Researcher: The target is a DUF222 domain-containing protein from Actinomycetes, possibly one domain of it: MPGAGYPEDAPLEDTMSTRADHGHELIPRPEPTPEALRAALAVVAPGRLTEMRAGKDEAFAKAVQWQSLSPVQSWVLLWARDIEIARRPDLSTRYVRARADLEHEDPLIAESALRDLGAVLDEAMNV

The starting minibinder is: MSESSLTLKQRKKIIYLAKRNGSKEIIKIAWKVLLEFAPEFLGNEEFKELMREFAEFVKEKLQ

Co-folded model of the target and the binder:
Amino acid sequence: MPGAGYPEDAPLEDTMSTRADHGHELIPRPEPTPEALRAALAVVAPGRLTEMRAGKDEAFAKAVQWQSLSPVQSWVLLWARDIEIARRPDLSTRYVRARADLEHEDPLIAESALRDLGAVLDEAMNV
Amino acid sequence: MSESSLTLKQRKKIIYLAKRNGSKEIIKIAWKVLLEFAPEFLGNEEFKELMREFAEFVKEKLQ
């Protein structure tokens, strides 16, 4: 016989969970712009921010030197891909494992890793 | 630290695996993967030569 005193509309105890730890993606997909990509990277892989900033500076310097936006567009595509993989733990786990297995001495294992890389890229691009 | 890019050694391994297997399936996958990661290595002359050679192999096998 339960103690009556817990009606459904009573306030529930708040949980301590305040982060996006409930889905298959850590953050929504960012716009493919430098600011949105940097903000996303700051969340999913802040340790790579220095690398991103250095690559951006190089891309813009090349764009000025060559009078072409192509280096900047390539920089955007590179980081959009990397962030798509990083913001989805299922993709990032598979990507890391596949990269490690590419160098496996058993060619059947390395070949399976190559297929896994292809699958990760298909899923990242199919968004 | 850039852990998301493929090293030159890994790119060479992908080419080796595609040639070893020889099926159209694995050759298409290898080509796609190498192209997706190509911008990071456009300044690398050895990589560009490898890609030119592999492109010819791909054309022959996928005709």

Modeller: All structures and binding outcomes here are computed, not measured.

Researcher: The binder's loop residue Glu3 makes a backbone hydrogen bond to target Arg99, and Ala30 in helix 2 grazes target Leu114. What happens to binding with E3K+A30L?

Modeller: It probably deteriorates sharply, and no reliable pose emerges. Leucine may crowd a tight spot, or lysine may repel Arg99.

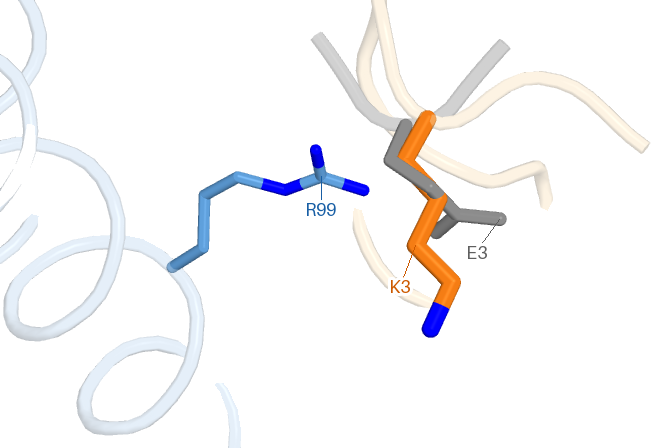
E3K near target Arg99, with the old side chain gray, the new one orange and target residues blue. Only one of the repeated predictions is pictured each time, with dashes for its possible hydrogen bonds; a bond that most other predictions lack is treated as absent in the text.

Researcher: Glu36 in helix 2 lies against target Arg81 and Leu121; loop residue Leu42 has no steady partner. Does E36R+L42K leave affinity intact?

Modeller: Predicted affinity actually increases, making this the running best. Arg36 keeps a backbone hydrogen bond to Arg81, reaches target Met125 and pairs with target Asp122, while Lys42 sits near the like-charged target Lys62. Removing an acid near Asp122 may help, but neither mutation is isolated.

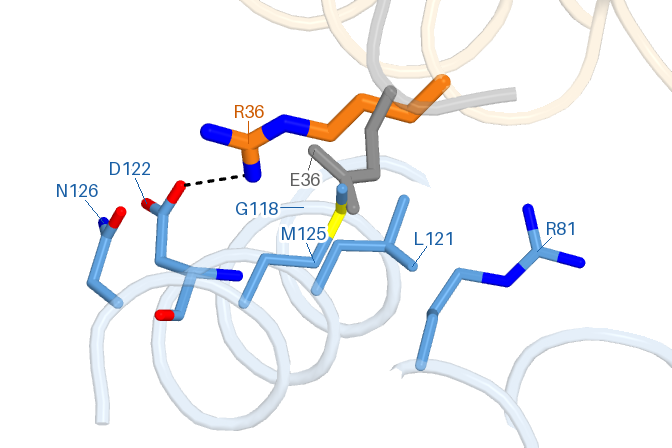
E36R with target Arg81, Leu121, Asp122 and Met125.

Researcher: Lys13 in helix 1 hydrogen-bonds to the backbone of target Leu102 and His104, and Arg36 has that salt bridge. Any benefit from K13G+R36F?

Modeller: None; it's a predicted liability. Gly13 loses its contacts, and Phe36 trades the salt bridge for packing against Arg81. Glycine may also destabilize the helix.

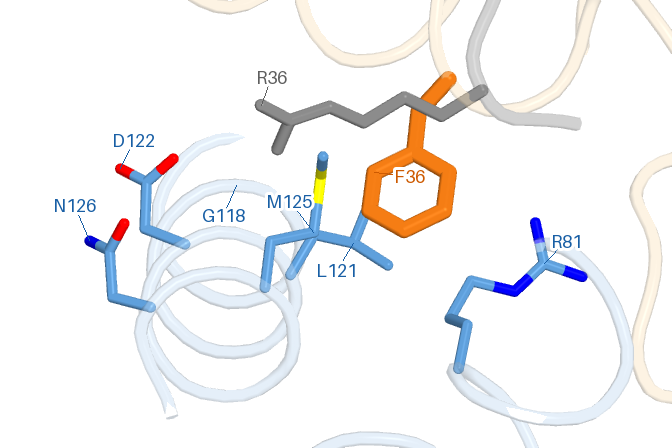
R36F with target Arg81, Leu121, Asp122 and Met125.

Researcher: Loop residues Met1 and Thr7 only brush target Glu51 and Arg99, respectively. Is binding lower or higher after M1W+T7D?

Modeller: Neither; it's predicted to be essentially the same. Trp1 covers target Ile85, Ala86 and Tyr95, but Asp7 finds no partner and binder Ser4 loses its bond to Tyr95. These may cancel.

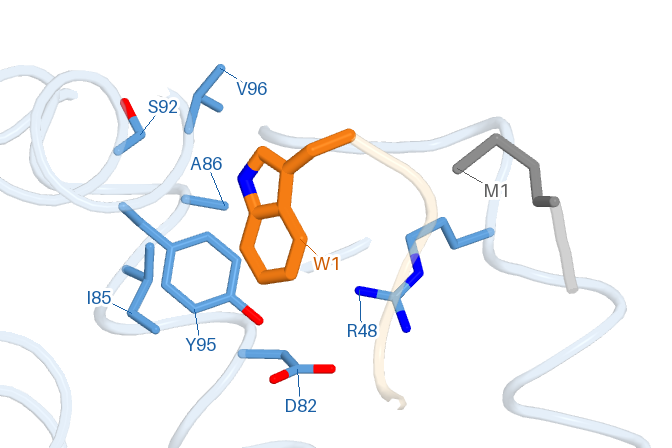
M1W with target Ile85, Ala86 and Tyr95, the old binder laid onto the new pose.

Researcher: Loop residue Leu6 rests on target Arg99 and Leu117, and Ala30 skims target Leu114. What happens to affinity with L6M+A30E?

Modeller: Predicted affinity falls steeply, with no dependable pose. Both variants enlarging Ala30 fare this way, suggesting little room there, though each carries another mutation.

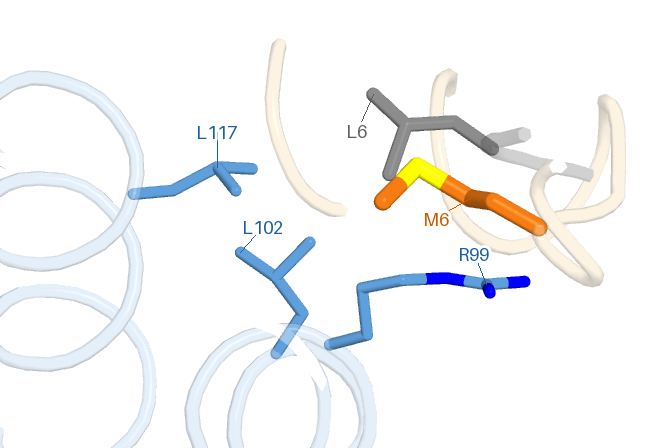
L6M with target Arg99, Leu102 and Leu117, the variant laid onto the earlier pose.

Researcher: Arg20 in helix 1 contacts target Pro107; Ile29 in helix 2 contacts target Leu114 and Arg115. What does R20K+I29N do to binding?

Modeller: It probably deteriorates. Lys20 leaves Pro107, Asn29 keeps only Leu114, and binder Ile26 loses Arg115. Thinner packing, or asparagine's poor fit in helices, could be responsible.

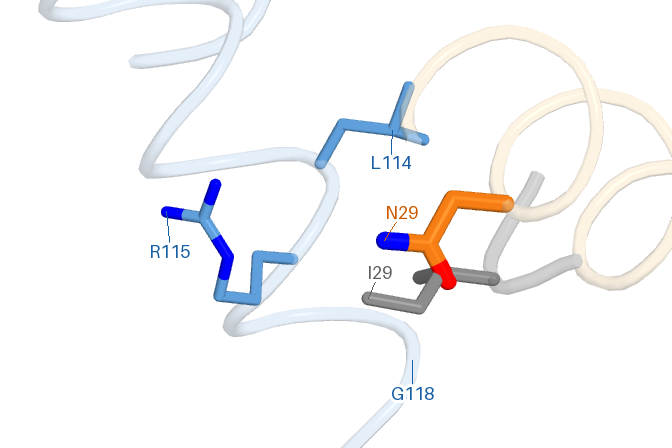
I29N with target Leu114 and Arg115.

Researcher: Beside Lys13 and its two backbone partners, Ile14 nestles against target Leu102 and Leu114. Does affinity survive K13Q+I14M?

Modeller: No, predicted affinity drops. Gln13 bonds only to Leu102. Met14 keeps both leucines, but binder Leu17, Val33 and Arg36 each lose a contact, so its different shape may disturb the fit.

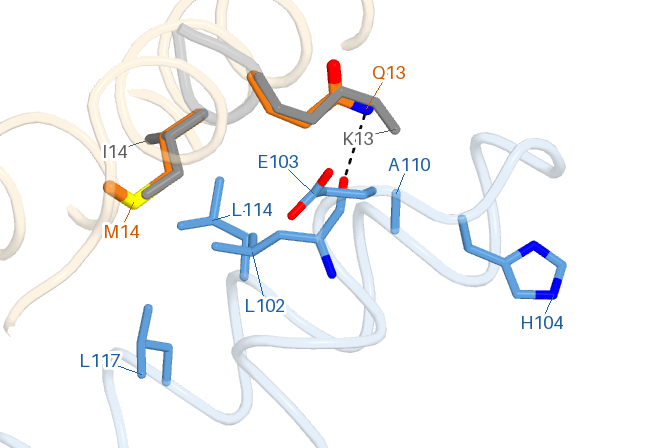
K13Q+I14M with target Leu102, His104 and Leu114.

Researcher: Loop residue Glu40 touches target Leu78 and pairs with target Arg81, but lies near the acidic target Asp82. Changing it along with Lys13, any benefit from K13N+E40G?

Modeller: No predicted benefit, no harm. Asn13 loses the hydrogen bonds and Gly40 has no steady contact, while binder Phe37 gains target Leu117. Either those bonds are dispensable or removing Glu40 compensates.

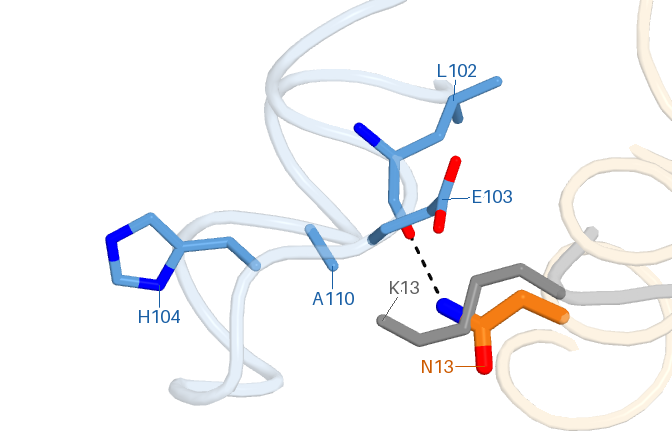
K13N with target Leu102, Glu103 and His104.

Researcher: Ile29 leans on target Leu114 and Arg115, and loop residue Pro39 grazes target Leu78. Is binding lower or higher after I29K+P39I?

Modeller: Essentially the same, by prediction. Lys29 retains only Arg115, while Ile39 settles against target Ser74 and Leu78, possibly offsetting the loss.

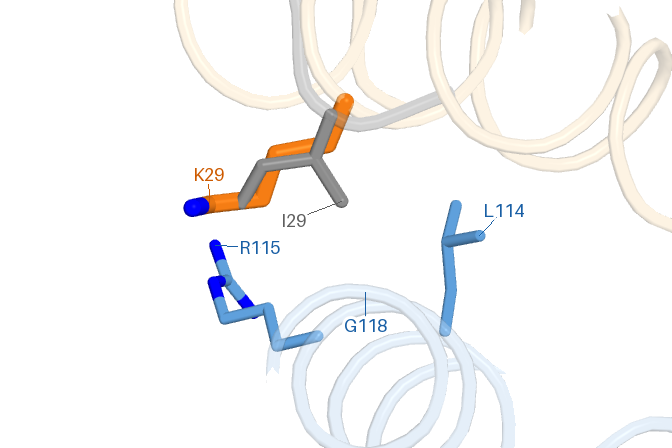
I29K with target Leu114 and Arg115.

Researcher: In helix 2, Glu25 pairs with target Arg115 and Arg36 with target Asp122. What happens to affinity with E25P+R36S?

Modeller: Predicted affinity holds steady. Both salt bridges disappear, while binder Lys42 gains one with target Glu58. Neither lost pair appears essential.

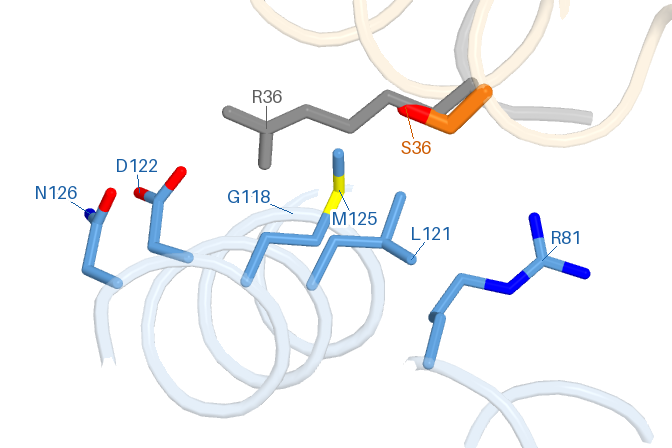
R36S with target Arg81, Leu121 and Asp122.

Researcher: In helix 1, Ile14 contacts target Leu102 and Leu114, and Leu17 contacts target Pro107 and Ala110. How does binding respond to I14V+L17E?

Modeller: It probably deteriorates severely, and the pose shifts. Val14 keeps both partners, but Glu17 hardly reaches Ala110. A charge on this nonpolar patch, near target Glu111, is the likelier cause.

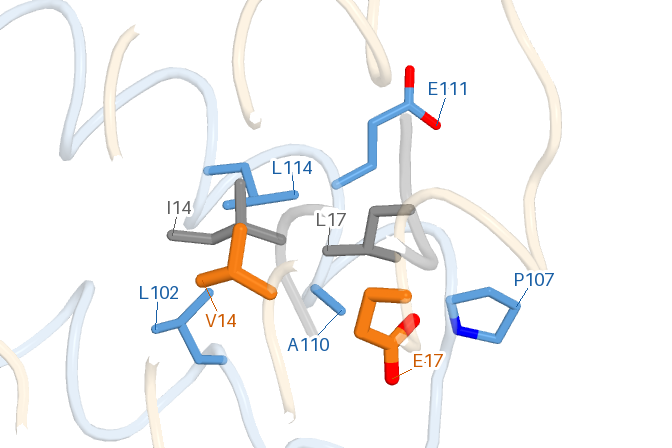
I14V+L17E with target Leu102, Pro107, Ala110, Glu111 and Leu114.

Researcher: Asn21 in helix 1 hydrogen-bonds to target Glu111, and Arg36 spans target Leu121, Asp122 and Met125. Does N21P+R36Q leave affinity intact?

Modeller: Yes, in the prediction. Pro21 loses Glu111, and Gln36 keeps just Leu121 and the Arg81 backbone bond. Binder Leu17 gains target Leu114 and Lys42 pairs with target Glu58, perhaps compensating.

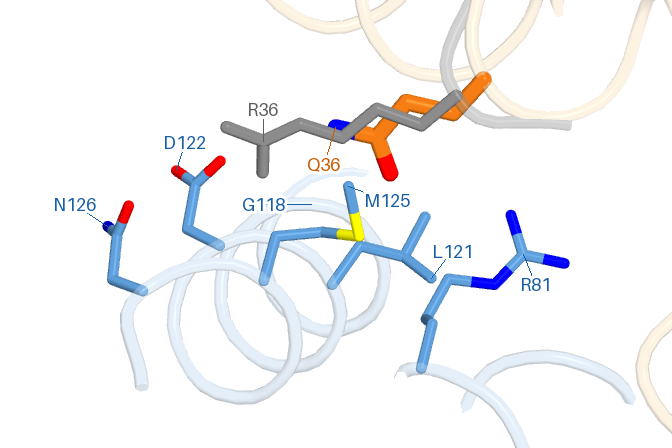
R36Q with target Arg81, Leu121 and Asp122.

Researcher: Glu25 and Glu40 form salt bridges with target Arg115 and Arg81, respectively. Any benefit from E25Q+E40Y?

Modeller: No benefit or harm is predicted. Both bridges go, and Tyr40 stays against target Leu78. Water competes for surface charges, so such pairs may add little.

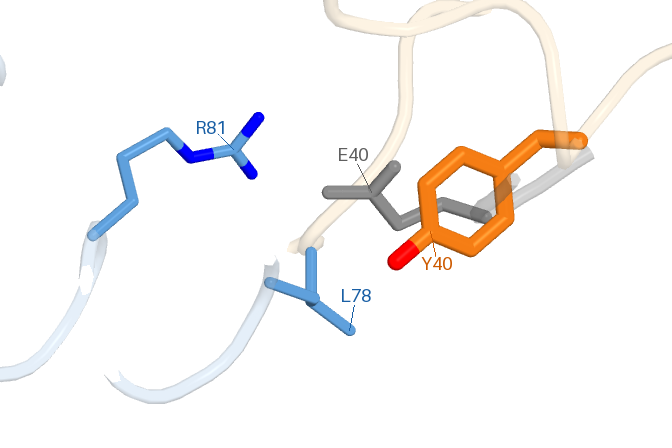
E40Y with target Leu78 and Arg81.

Researcher: Arg36 pairs with target Asp122, and Glu40 sits among target Leu78, Arg81 and Asp82. Is binding lower or higher after R36A+E40L?

Modeller: Predicted binding is higher, and this becomes the running best. Ala36 retains only the backbone bond to Arg81, while Leu40 fits against target Ser74, Trp75 and Leu78. Binder Ser4 trades target Tyr95 for Glu51 and Leu78. Since glycine and tyrosine at 40 bring no gain, leucine's fit may matter more than losing the charge, though Ala36 could contribute.

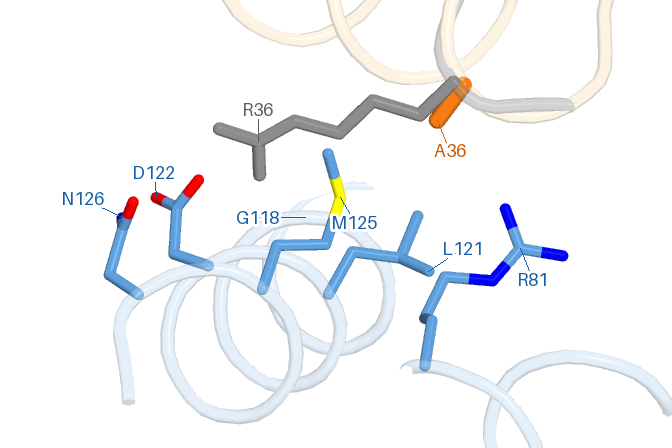
R36A with target Arg81, Leu121, Asp122 and Met125.

Researcher: Leu6 now just brushes target Arg99, while Leu17 contacts target Pro107, Ala110, Glu111 and Leu114. What happens to affinity with L6I+L17M?

Modeller: Predicted affinity falls. Ile6 rests against Arg99, but Met17 keeps only Ala110 and Leu114, and binder Arg20 and Asn21 lose their partners. Position 17 seems to need leucine's shape as well as its hydrophobicity.

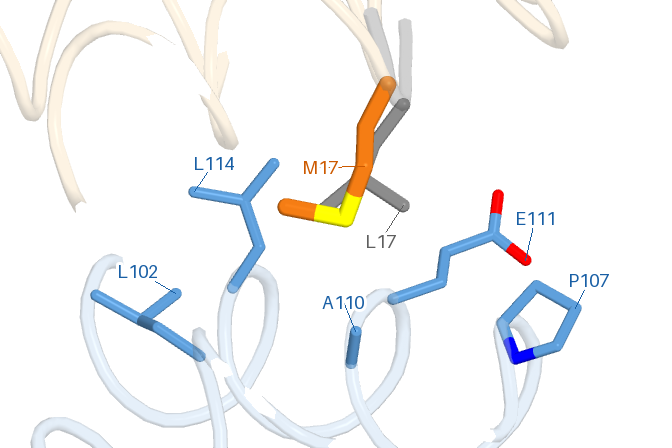
L17M with target Pro107, Ala110, Glu111 and Leu114.

Researcher: Glu3 has its backbone bond to target Arg99, and Ile29 touches target Leu114 and Arg115. What happens to binding with E3P+I29T?

Modeller: It probably stays level. Pro3 keeps that bond, adds one to target Tyr95 and touches target Arg48. Thr29 loses Arg115, which binder Glu25 now lies against. Neither original side chain looks essential.

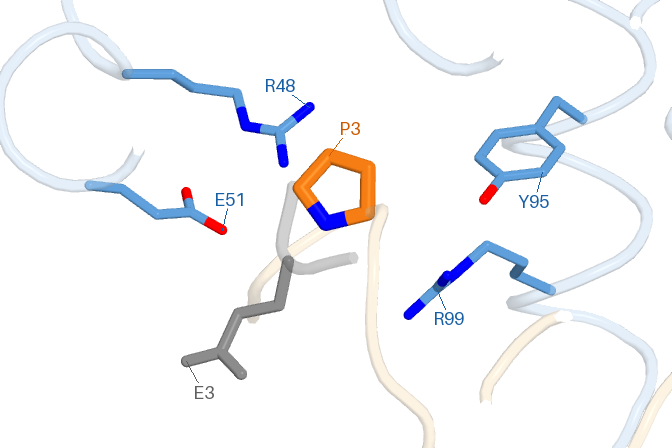
E3P with target Arg48, Tyr95 and Arg99.

Researcher: Which design is best overall?

Modeller: The one carrying E36A+E40L+L42K relative to the start, with a confidently modelled interface and better predicted binding: MSESSLTLKQRKKIIYLAKRNGSKEIIKIAWKVLLAFAPLFKGNEEFKELMREFAEFVKEKLQ

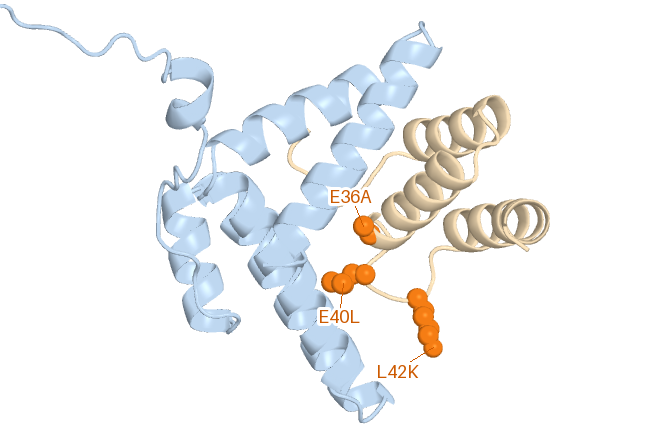
The final complex, target pale blue and binder pale orange, with side chains that differ from the start as orange spheres.

Researcher: What does this target want from a binder?

Modeller: The predictions favor well-fitted nonpolar side chains. Binder Ile14 and Leu17 cover target Leu102, Pro107, Ala110 and Leu114. Binder Ile26, Val33 and Phe37, unchanged throughout, extend that packing over target Leu114, Leu117, Leu121 and Tyr95. Binder Leu40 meets target Trp75 and Leu78, with binder Phe41 alongside on target Ala59 and Pro71. Binder Lys9, Gln10 and Lys13 supply polar contacts around target Glu103.

Position 36 can be small, since its backbone makes the lasting bond, and the salt bridges at 25, 36 and 40 look expendable. With the caution that every mutation comes paired, the predictions argue against enlarging Ala30, charging position 17, putting methionine at 14 or 17, and placing glycine at 13 or asparagine at 29.